Biochemist: There is a cysteine on one strand of this site. What protein is it in, and what binder do we start from?

Structural biologist: It belongs to a polyketide cyclase from Nitrososphaerota, and the binder is an 88-residue minibinder. Every structure and change in binding here is computed, not measured.

Biochemist: So the target reads: MVRVTSSKIIDLSQEKIFSGIKDIGKLPTLFPDKYKSFCILEQSDSYILTDEIVSISGKEIKQKVKHTLEPNRMLKSEIIDGDTKGTILVIELNPKSNSRTEIKIDVDIKFGKLGTIFGVFAKHKIKNEINNLIDHFAKTE

And the starting binder reads: MLDLAERTAKKEVKKLKGSKDNPLKKIRMKYERHDDGTRTLQVLYRQKADGKNYAVYVKVVKDKDGKERPTARLKELTEEELEEEEEQ

Computed backbone of the complex, before any changes:
């Protein structure tokens, strides 16, 4: 099991940042080599269900992901089916002021049959992806 | 590639008369990257006021110079056709 955490203070309101976070359909744009298939099966204001095929180190991994949203505060993404079932990503927004917000991303990865040694090698890549995601949310659109 | 596909799909949706006054609700999105380098995007929509359903199908290929070339079509779906698309 591998845990990765990153955070950054952003000069945007939590509402502005969350509007980008909840648009999970942009994930294949942000990570074009990662996603072979990305399908939004169900979507509401508090709940999104996706079927995905992701490529990690040349291996294709099928996964079903449940995304739970608390408006302006949190996105939780849990892999509920697939080889990495039990993996959880949490994005939390903590306001520092009306125009300043801390983004914190915590990832807890279950590799299943991939093993712990491979997980140590993957930790740097996951940290980089998290930091790229934070940097994306830091840019206003 | 997906960003281009999404912009192309939105362009097709804007061709529907009254789409600004009768907005379409996106009910499903499916993106795929194929082994030949082709990328496809399917978006299913429901038009709220009249209950009509639409699918937009976008295909993006790279030419030999690496330029991305999108094609798209829009199709009105019956309820039966919508259910078949959702089962895929």
């Amino acid at each position: 099991m591998v845990r990765v955490t990153s955070s950054k203070i952003i000069d945007l309101s939590q509402e502005k940042i969350f509007s980008g976070i909840k648009d999970i359909g942009k994930l294949p744009t942000l990570f074009p080599d990662k996603y072979k298939s990305f399908c939004i099966l169900e979507q509401s204001d508090s709940y999104i269900l996706t079927d995905e095929i992701v490529s990690i180190s040349g291996k294709e991994i099928k996964q079903k992901v449940k995304h739970t949203l608390e408006p302006n505060r949190m996105l939780k993404s849990e892999i509920i089916d697939g080889d990495t079932k039990g993996t959880i990503l949490v994005i939390e927004l903590n306001p520092k002021s009306n125009s300043r917000t801390e983004i914190k991303i915590d990832v807890d990865i279950k590799f299943g049959k991939l093993g712990t040694i491979f997980g140590v090698f993957a930790k740097h890549k996951i940290k980089n992806e998290i930091n790229n995601l934070i940097d994306h949310f830091a840019k206003t659109e | 590639m997906l960003d281009l596909a999404e912009r192309t799909a939105k362009k097709e949706v804007k061709k529907l008369k009254g789409s600004k006054d009768n907005p379409l609700k996106k009910i499903r999105m499916k993106y795929e990257r194929h082994d030949d380098g082709t990328r496809t995007l399917q978006v299913l929509y429901r038009q709220k006021a009249d209950g009509k359903n639409y699918a937009v199908y976008v295909k993006v290929v790279k030419d030999k110079d690496g330029k991305e070339r999108p094609t798209a079509r829009l199709k009105e779906l019956t309820e039966e056709e919508l259910e078949e698309e959702e089962e895929q």

How do they meet?

Structural biologist: The binder's first strand pairs with the target strand carrying that cysteine, C39, through backbone hydrogen bonds to K36, F38 and I40. Near the binder's N-terminus, L2 rests on the target's helical P28 and T29, while D3 and E6 form salt bridges with the target's K26.

Biochemist: What is the net effect of E6D, in the binder's first helix?

Structural biologist: No net effect is predicted, so the starting design stays. The shorter aspartate loses the salt bridge to target K26, which suggests that this bridge contributes little.

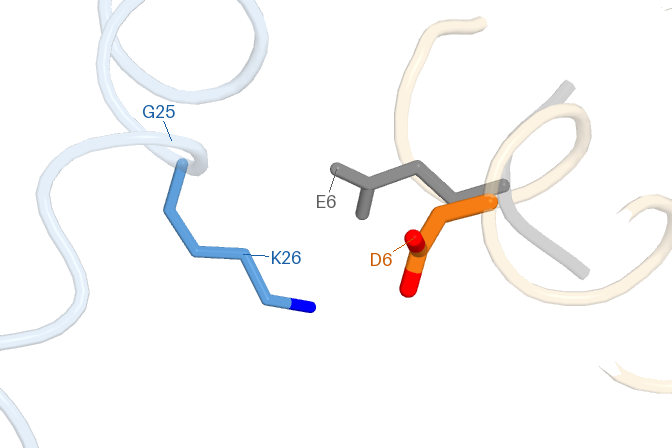
E6D near target G25 and K26, with the old side chain gray, the new one orange and target residues blue. The close-ups each come from a single predicted structure, whose polar contacts are dashed; the text counts only contacts that most of the models share.

Biochemist: Does E6F make the binder less effective?

Structural biologist: No, it is predicted to be equally effective, and is not kept. The ring settles against target T29, as does binder D3, perhaps offsetting the loss of both bridges to target K26 and of L2's contact with target P28.

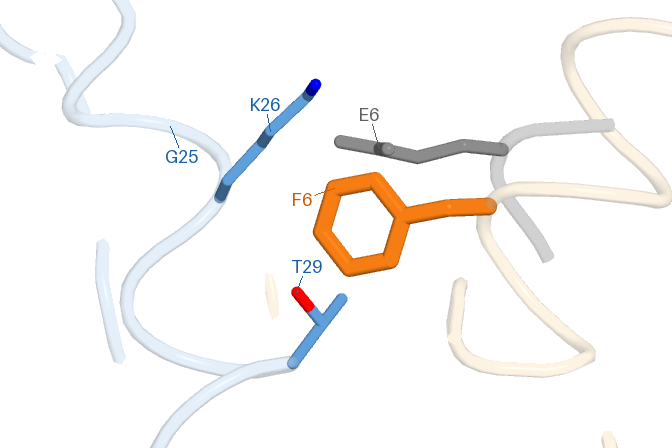
E6F with target G25, K26 and T29.

Biochemist: What is the expected outcome of D65K?

Structural biologist: Likely comparable binding, so we stay put. Neither residue at this loop position makes a lasting target contact, although binder D3 gains a hydrogen bond to target T29.

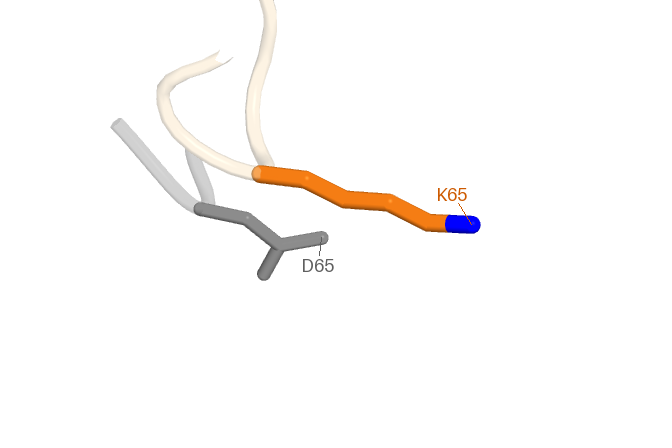
D65K, with no target residue close enough to draw.

Biochemist: What does K30N, on the pairing strand, do overall?

Structural biologist: It gives a predicted net loss. Asparagine still touches target C39, but binder R28 no longer does. The N-terminal contacts also rearrange, and binder K10 approaches the like-charged target K26. Lysine's length or charge may matter here.

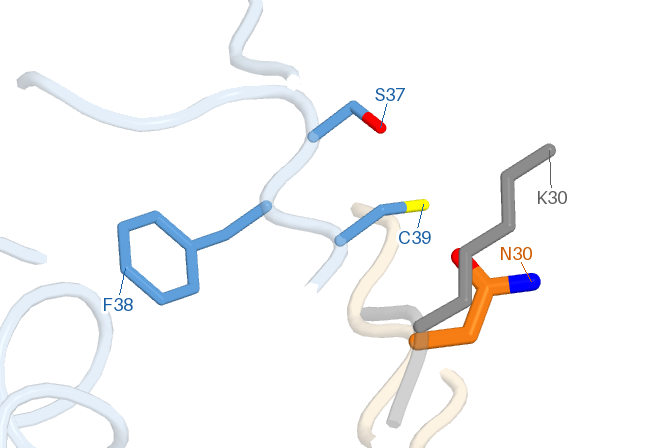
K30N with target S37, F38 and C39.

Biochemist: Do D3W and M29I together weaken the binder?

Structural biologist: Yes, the model rates this mutant less effective. Tryptophan only grazes target T29, and both bridges to target K26 disappear. Isoleucine retains the backbone bond and contact with target I40 but misses G25 and F38, which the longer methionine reaches. Either mutation could be responsible.

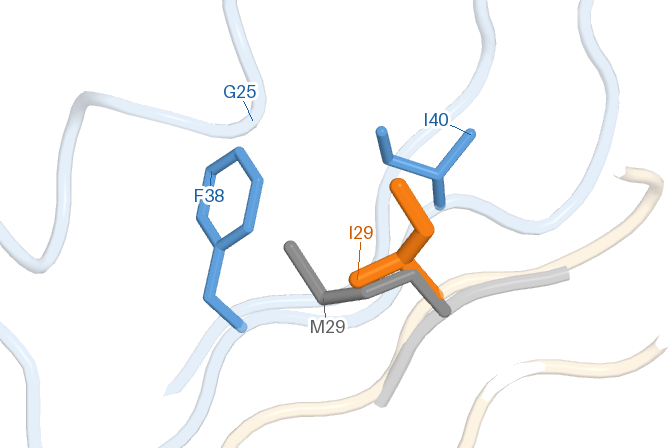
M29I with target G25, F38 and I40.

Biochemist: How should K30E compare with the best design so far, still our starting one?

Structural biologist: Binding is likely to be severely impaired. No reliable bound structure emerges, so I cannot trace what replaces the contact with target C39. Since removing the charge hurts and reversing it hurts more, I infer a preference for positive charge.

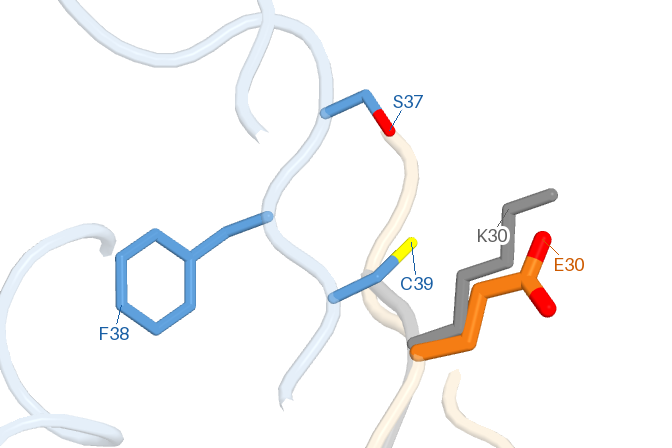
K30E with target S37, F38 and C39.

Biochemist: And the net result of R33Y?

Structural biologist: A large predicted loss, with the binder's placement uncertain. The arginine lies along target K36 and hydrogen-bonds to the backbone of target D33. Tyrosine probably cannot imitate that flexible, charged donor.

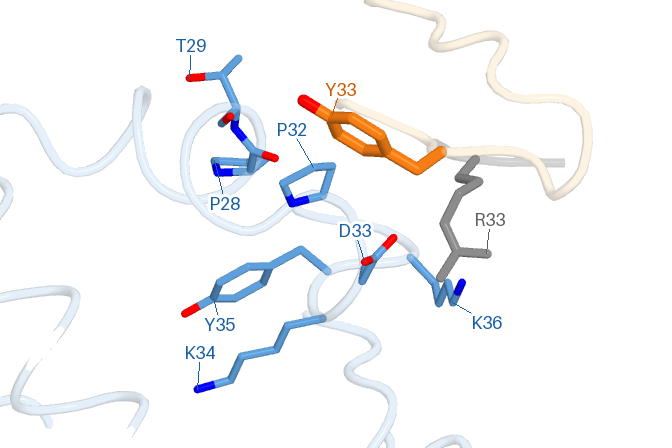
R33Y with target P28, T29 and P32 through K36.

Biochemist: Is the binder any less effective with A5I, in the first helix?

Structural biologist: No, it is predicted to be more effective, and becomes the best design so far. Alanine has no steady contact, and isoleucine just brushes target T29. However, binder D3 and E6 now lean on that threonine, E6 with a hydrogen bond, while D3's salt bridge and L2's contact with target P28 go. The larger side chain may reseat the helix.

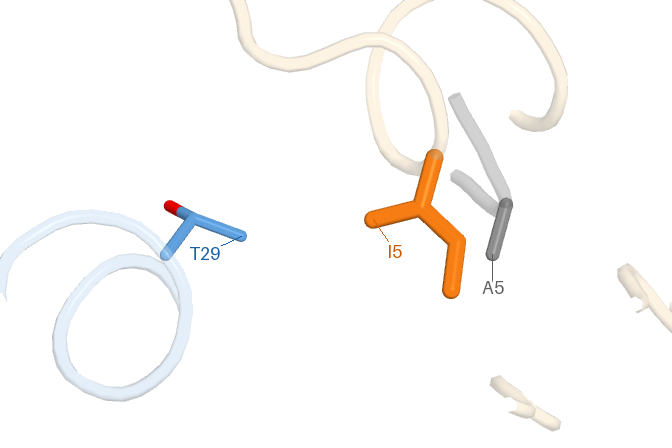
A5I with target T29.

Biochemist: What do you expect from adding Y31F?

Structural biologist: Likely comparable binding, so we carry only A5I. Phenylalanine keeps both the ring contact with target P28 and the backbone bond to F38, so the hydroxyl seems dispensable.

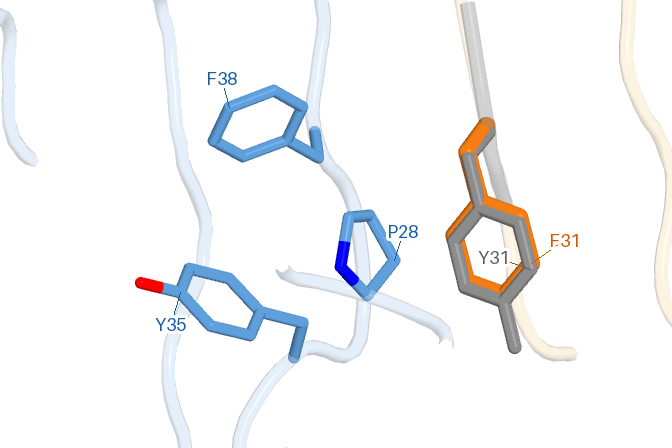
Y31F with target P28, Y35 and F38.

Biochemist: Where does R33W leave binding on balance?

Structural biologist: At a large predicted loss. Tryptophan lies against target P32, D33 and K36 and preserves the strand pairing, but loses the hydrogen bonds that arginine makes in this design to the backbone of target P32 and Y35. Bulk apparently cannot replace them.

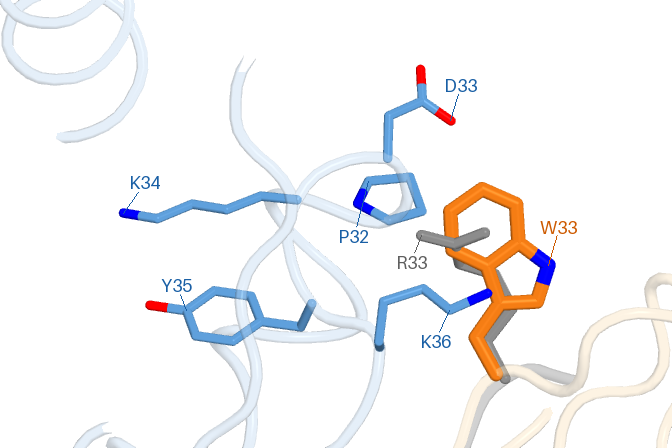
R33W with target P32 through K36.

Biochemist: Does K26L, at the binder's own lysine 26, reduce its effectiveness?

Structural biologist: No, predicted binding improves, and this is now the best design so far. Lysine hardly reaches target Q43, whereas leucine nestles against both Q43 and I40. That nonpolar contact plausibly outweighs the loss of binder E6's hydrogen bond to target T29.

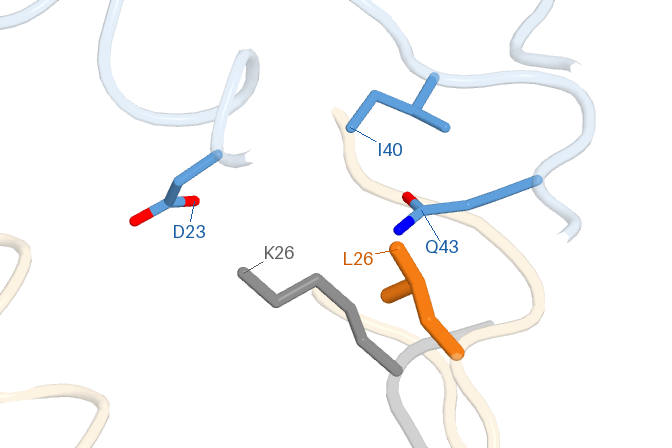
Binder K26L with target D23, I40 and Q43.

Biochemist: What is the forecast for D3E on top of A5I and K26L?

Structural biologist: Likely impaired binding, so D3 stays. Both acids touch target T29, and binder R33 merely swaps a backbone partner, target Y35 for D33. The contacts don't explain this loss.

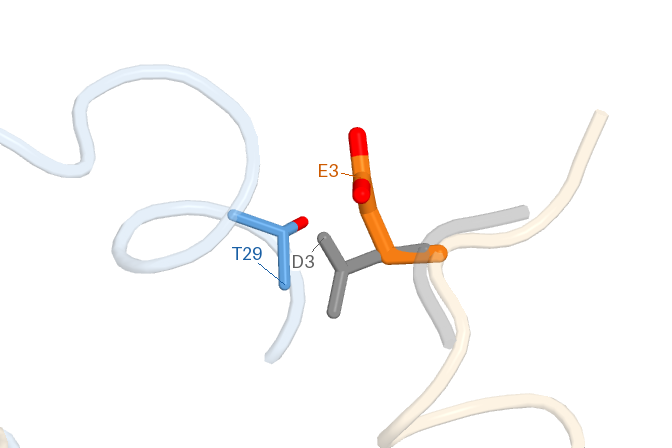
D3E with target T29.

Biochemist: What is the combined effect of L26A and R33E?

Structural biologist: A large net loss is predicted, and the model cannot place the binder with confidence. Alanine is probably too short to span target I40 and Q43, and glutamate cannot donate hydrogen bonds to the target loop's carbonyls. Their shares cannot be separated.

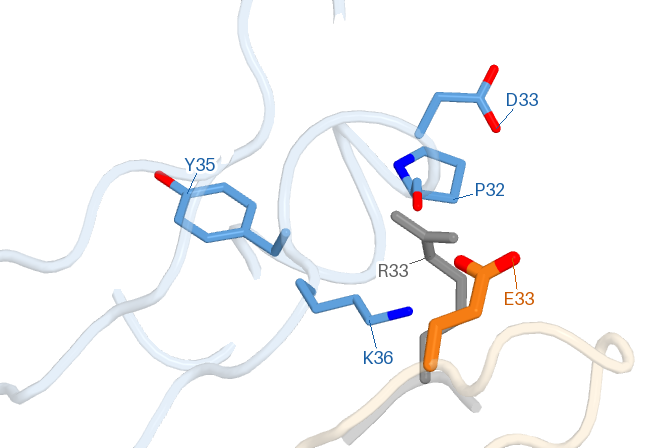
R33E with target P32, D33, Y35 and K36.

Biochemist: Do L2N and Y31G make it a poorer binder?

Structural biologist: Yes, far poorer in the prediction. Asparagine loses leucine's faint touch on target K26. Glycine keeps the backbone bond to target F38 but has no ring to cover P28, and binder R33 loses some of its contacts. I suspect the missing ring, though this pair cannot prove it.

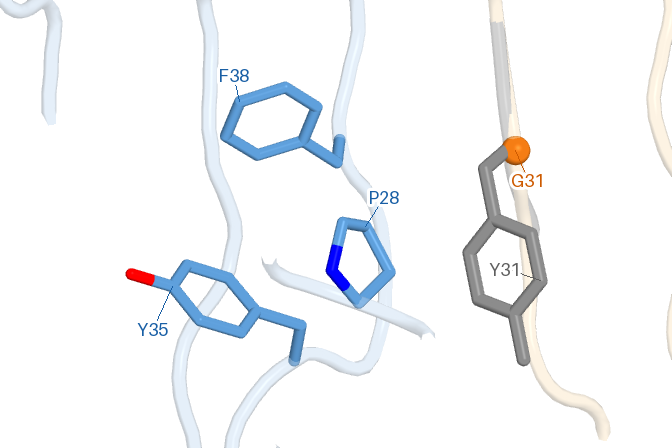
Y31G with target P28, Y35 and F38.

Biochemist: How is E6D with I27L expected to fare?

Structural biologist: Likely improved, and both join the best design so far. Aspartate stays against target K26 and trades glutamate's packing with T29 for a hydrogen bond, while binder L2 also settles against that lysine. Position 27 skims target I40 and L41 either way. E6D alone is neutral in the starting design, so the gain could reflect its new surroundings, I27L or both.

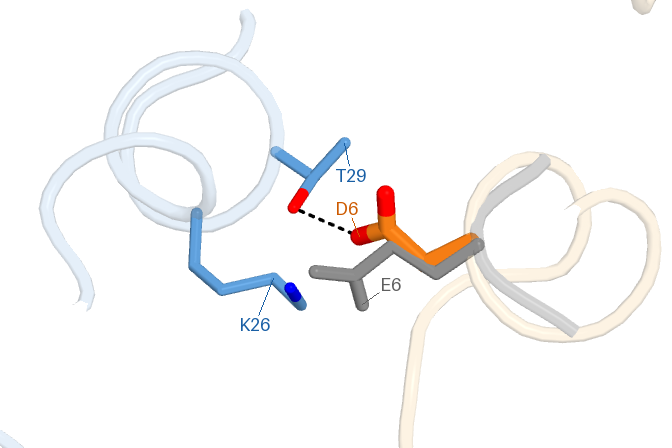
E6D with target K26 and T29.

Biochemist: What do L27F and M29G add up to?

Structural biologist: A large predicted loss. Phenylalanine only grazes target L41. Glycine retains the backbone bond to target I40 but gives up methionine's contacts with G25, F38 and I40. Binder L26 also leaves I40, and D6 loses its hold on the target helix. An emptied hydrophobic patch is a plausible cause, but neither mutation is tested alone.

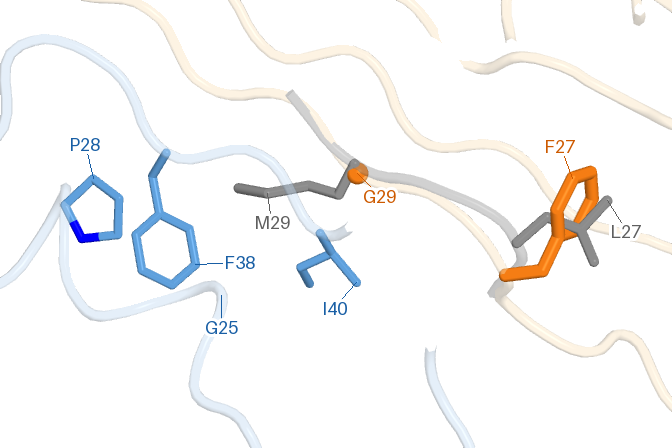
M29G and L27F with target G25, P28, F38 and I40.

Biochemist: Is the binder less effective with D6S and D35N?

Structural biologist: Yes, by prediction, so neither is kept. Serine loses aspartate's contact with target K26 and its hydrogen bond to T29. In the binder's loop, asparagine reduces the salt bridge with target K36 to a hydrogen bond. Each removes a negative charge beside a target lysine, and either may matter.

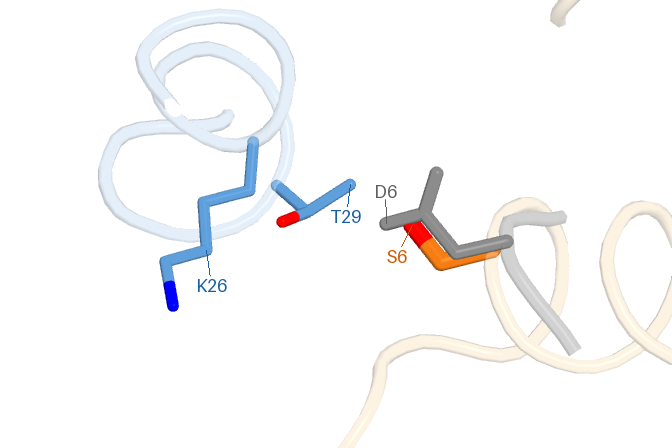
D6S with target K26 and T29.

Biochemist: Which design is best overall?

Structural biologist: The one carrying A5I, E6D, K26L and I27L. Its modelled interface is confident, and it is predicted to bind far better than the start.

Its sequence is: MLDLIDRTAKKEVKKLKGSKDNPLKLLRMKYERHDDGTRTLQVLYRQKADGKNYAVYVKVVKDKDGKERPTARLKELTEEELEEEEEQ

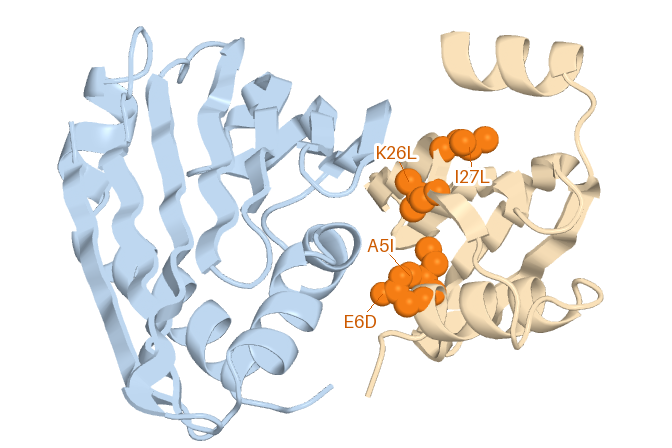
The final complex, with the target pale blue, the binder pale orange and side chains that differ from the start as orange spheres.

Biochemist: So what does this target want from a binder?

Structural biologist: The predictions favor a strand paired with target K36, F38 and I40, with suitable side chains along it. On the binder, that means leucine at 26 against target I40 and Q43, lysine at 30 beside C39, and arginine at 33 bonding to the target loop's backbone. With less certainty, because the losses come from paired mutations, they favor methionine at 29, an aromatic ring at 31 over target P28, and aspartate at 35 facing target K36.

Against the target's K26 and T29, they favor aspartate at binder position 3, isoleucine at 5, and the pairing of D6 with L27; the original salt bridges there appear expendable. They argue against asparagine or especially glutamate at 30, aromatic replacements at 33, and probably glycine at 29 or 31, where backbone pairing survives but the side-chain contacts vanish.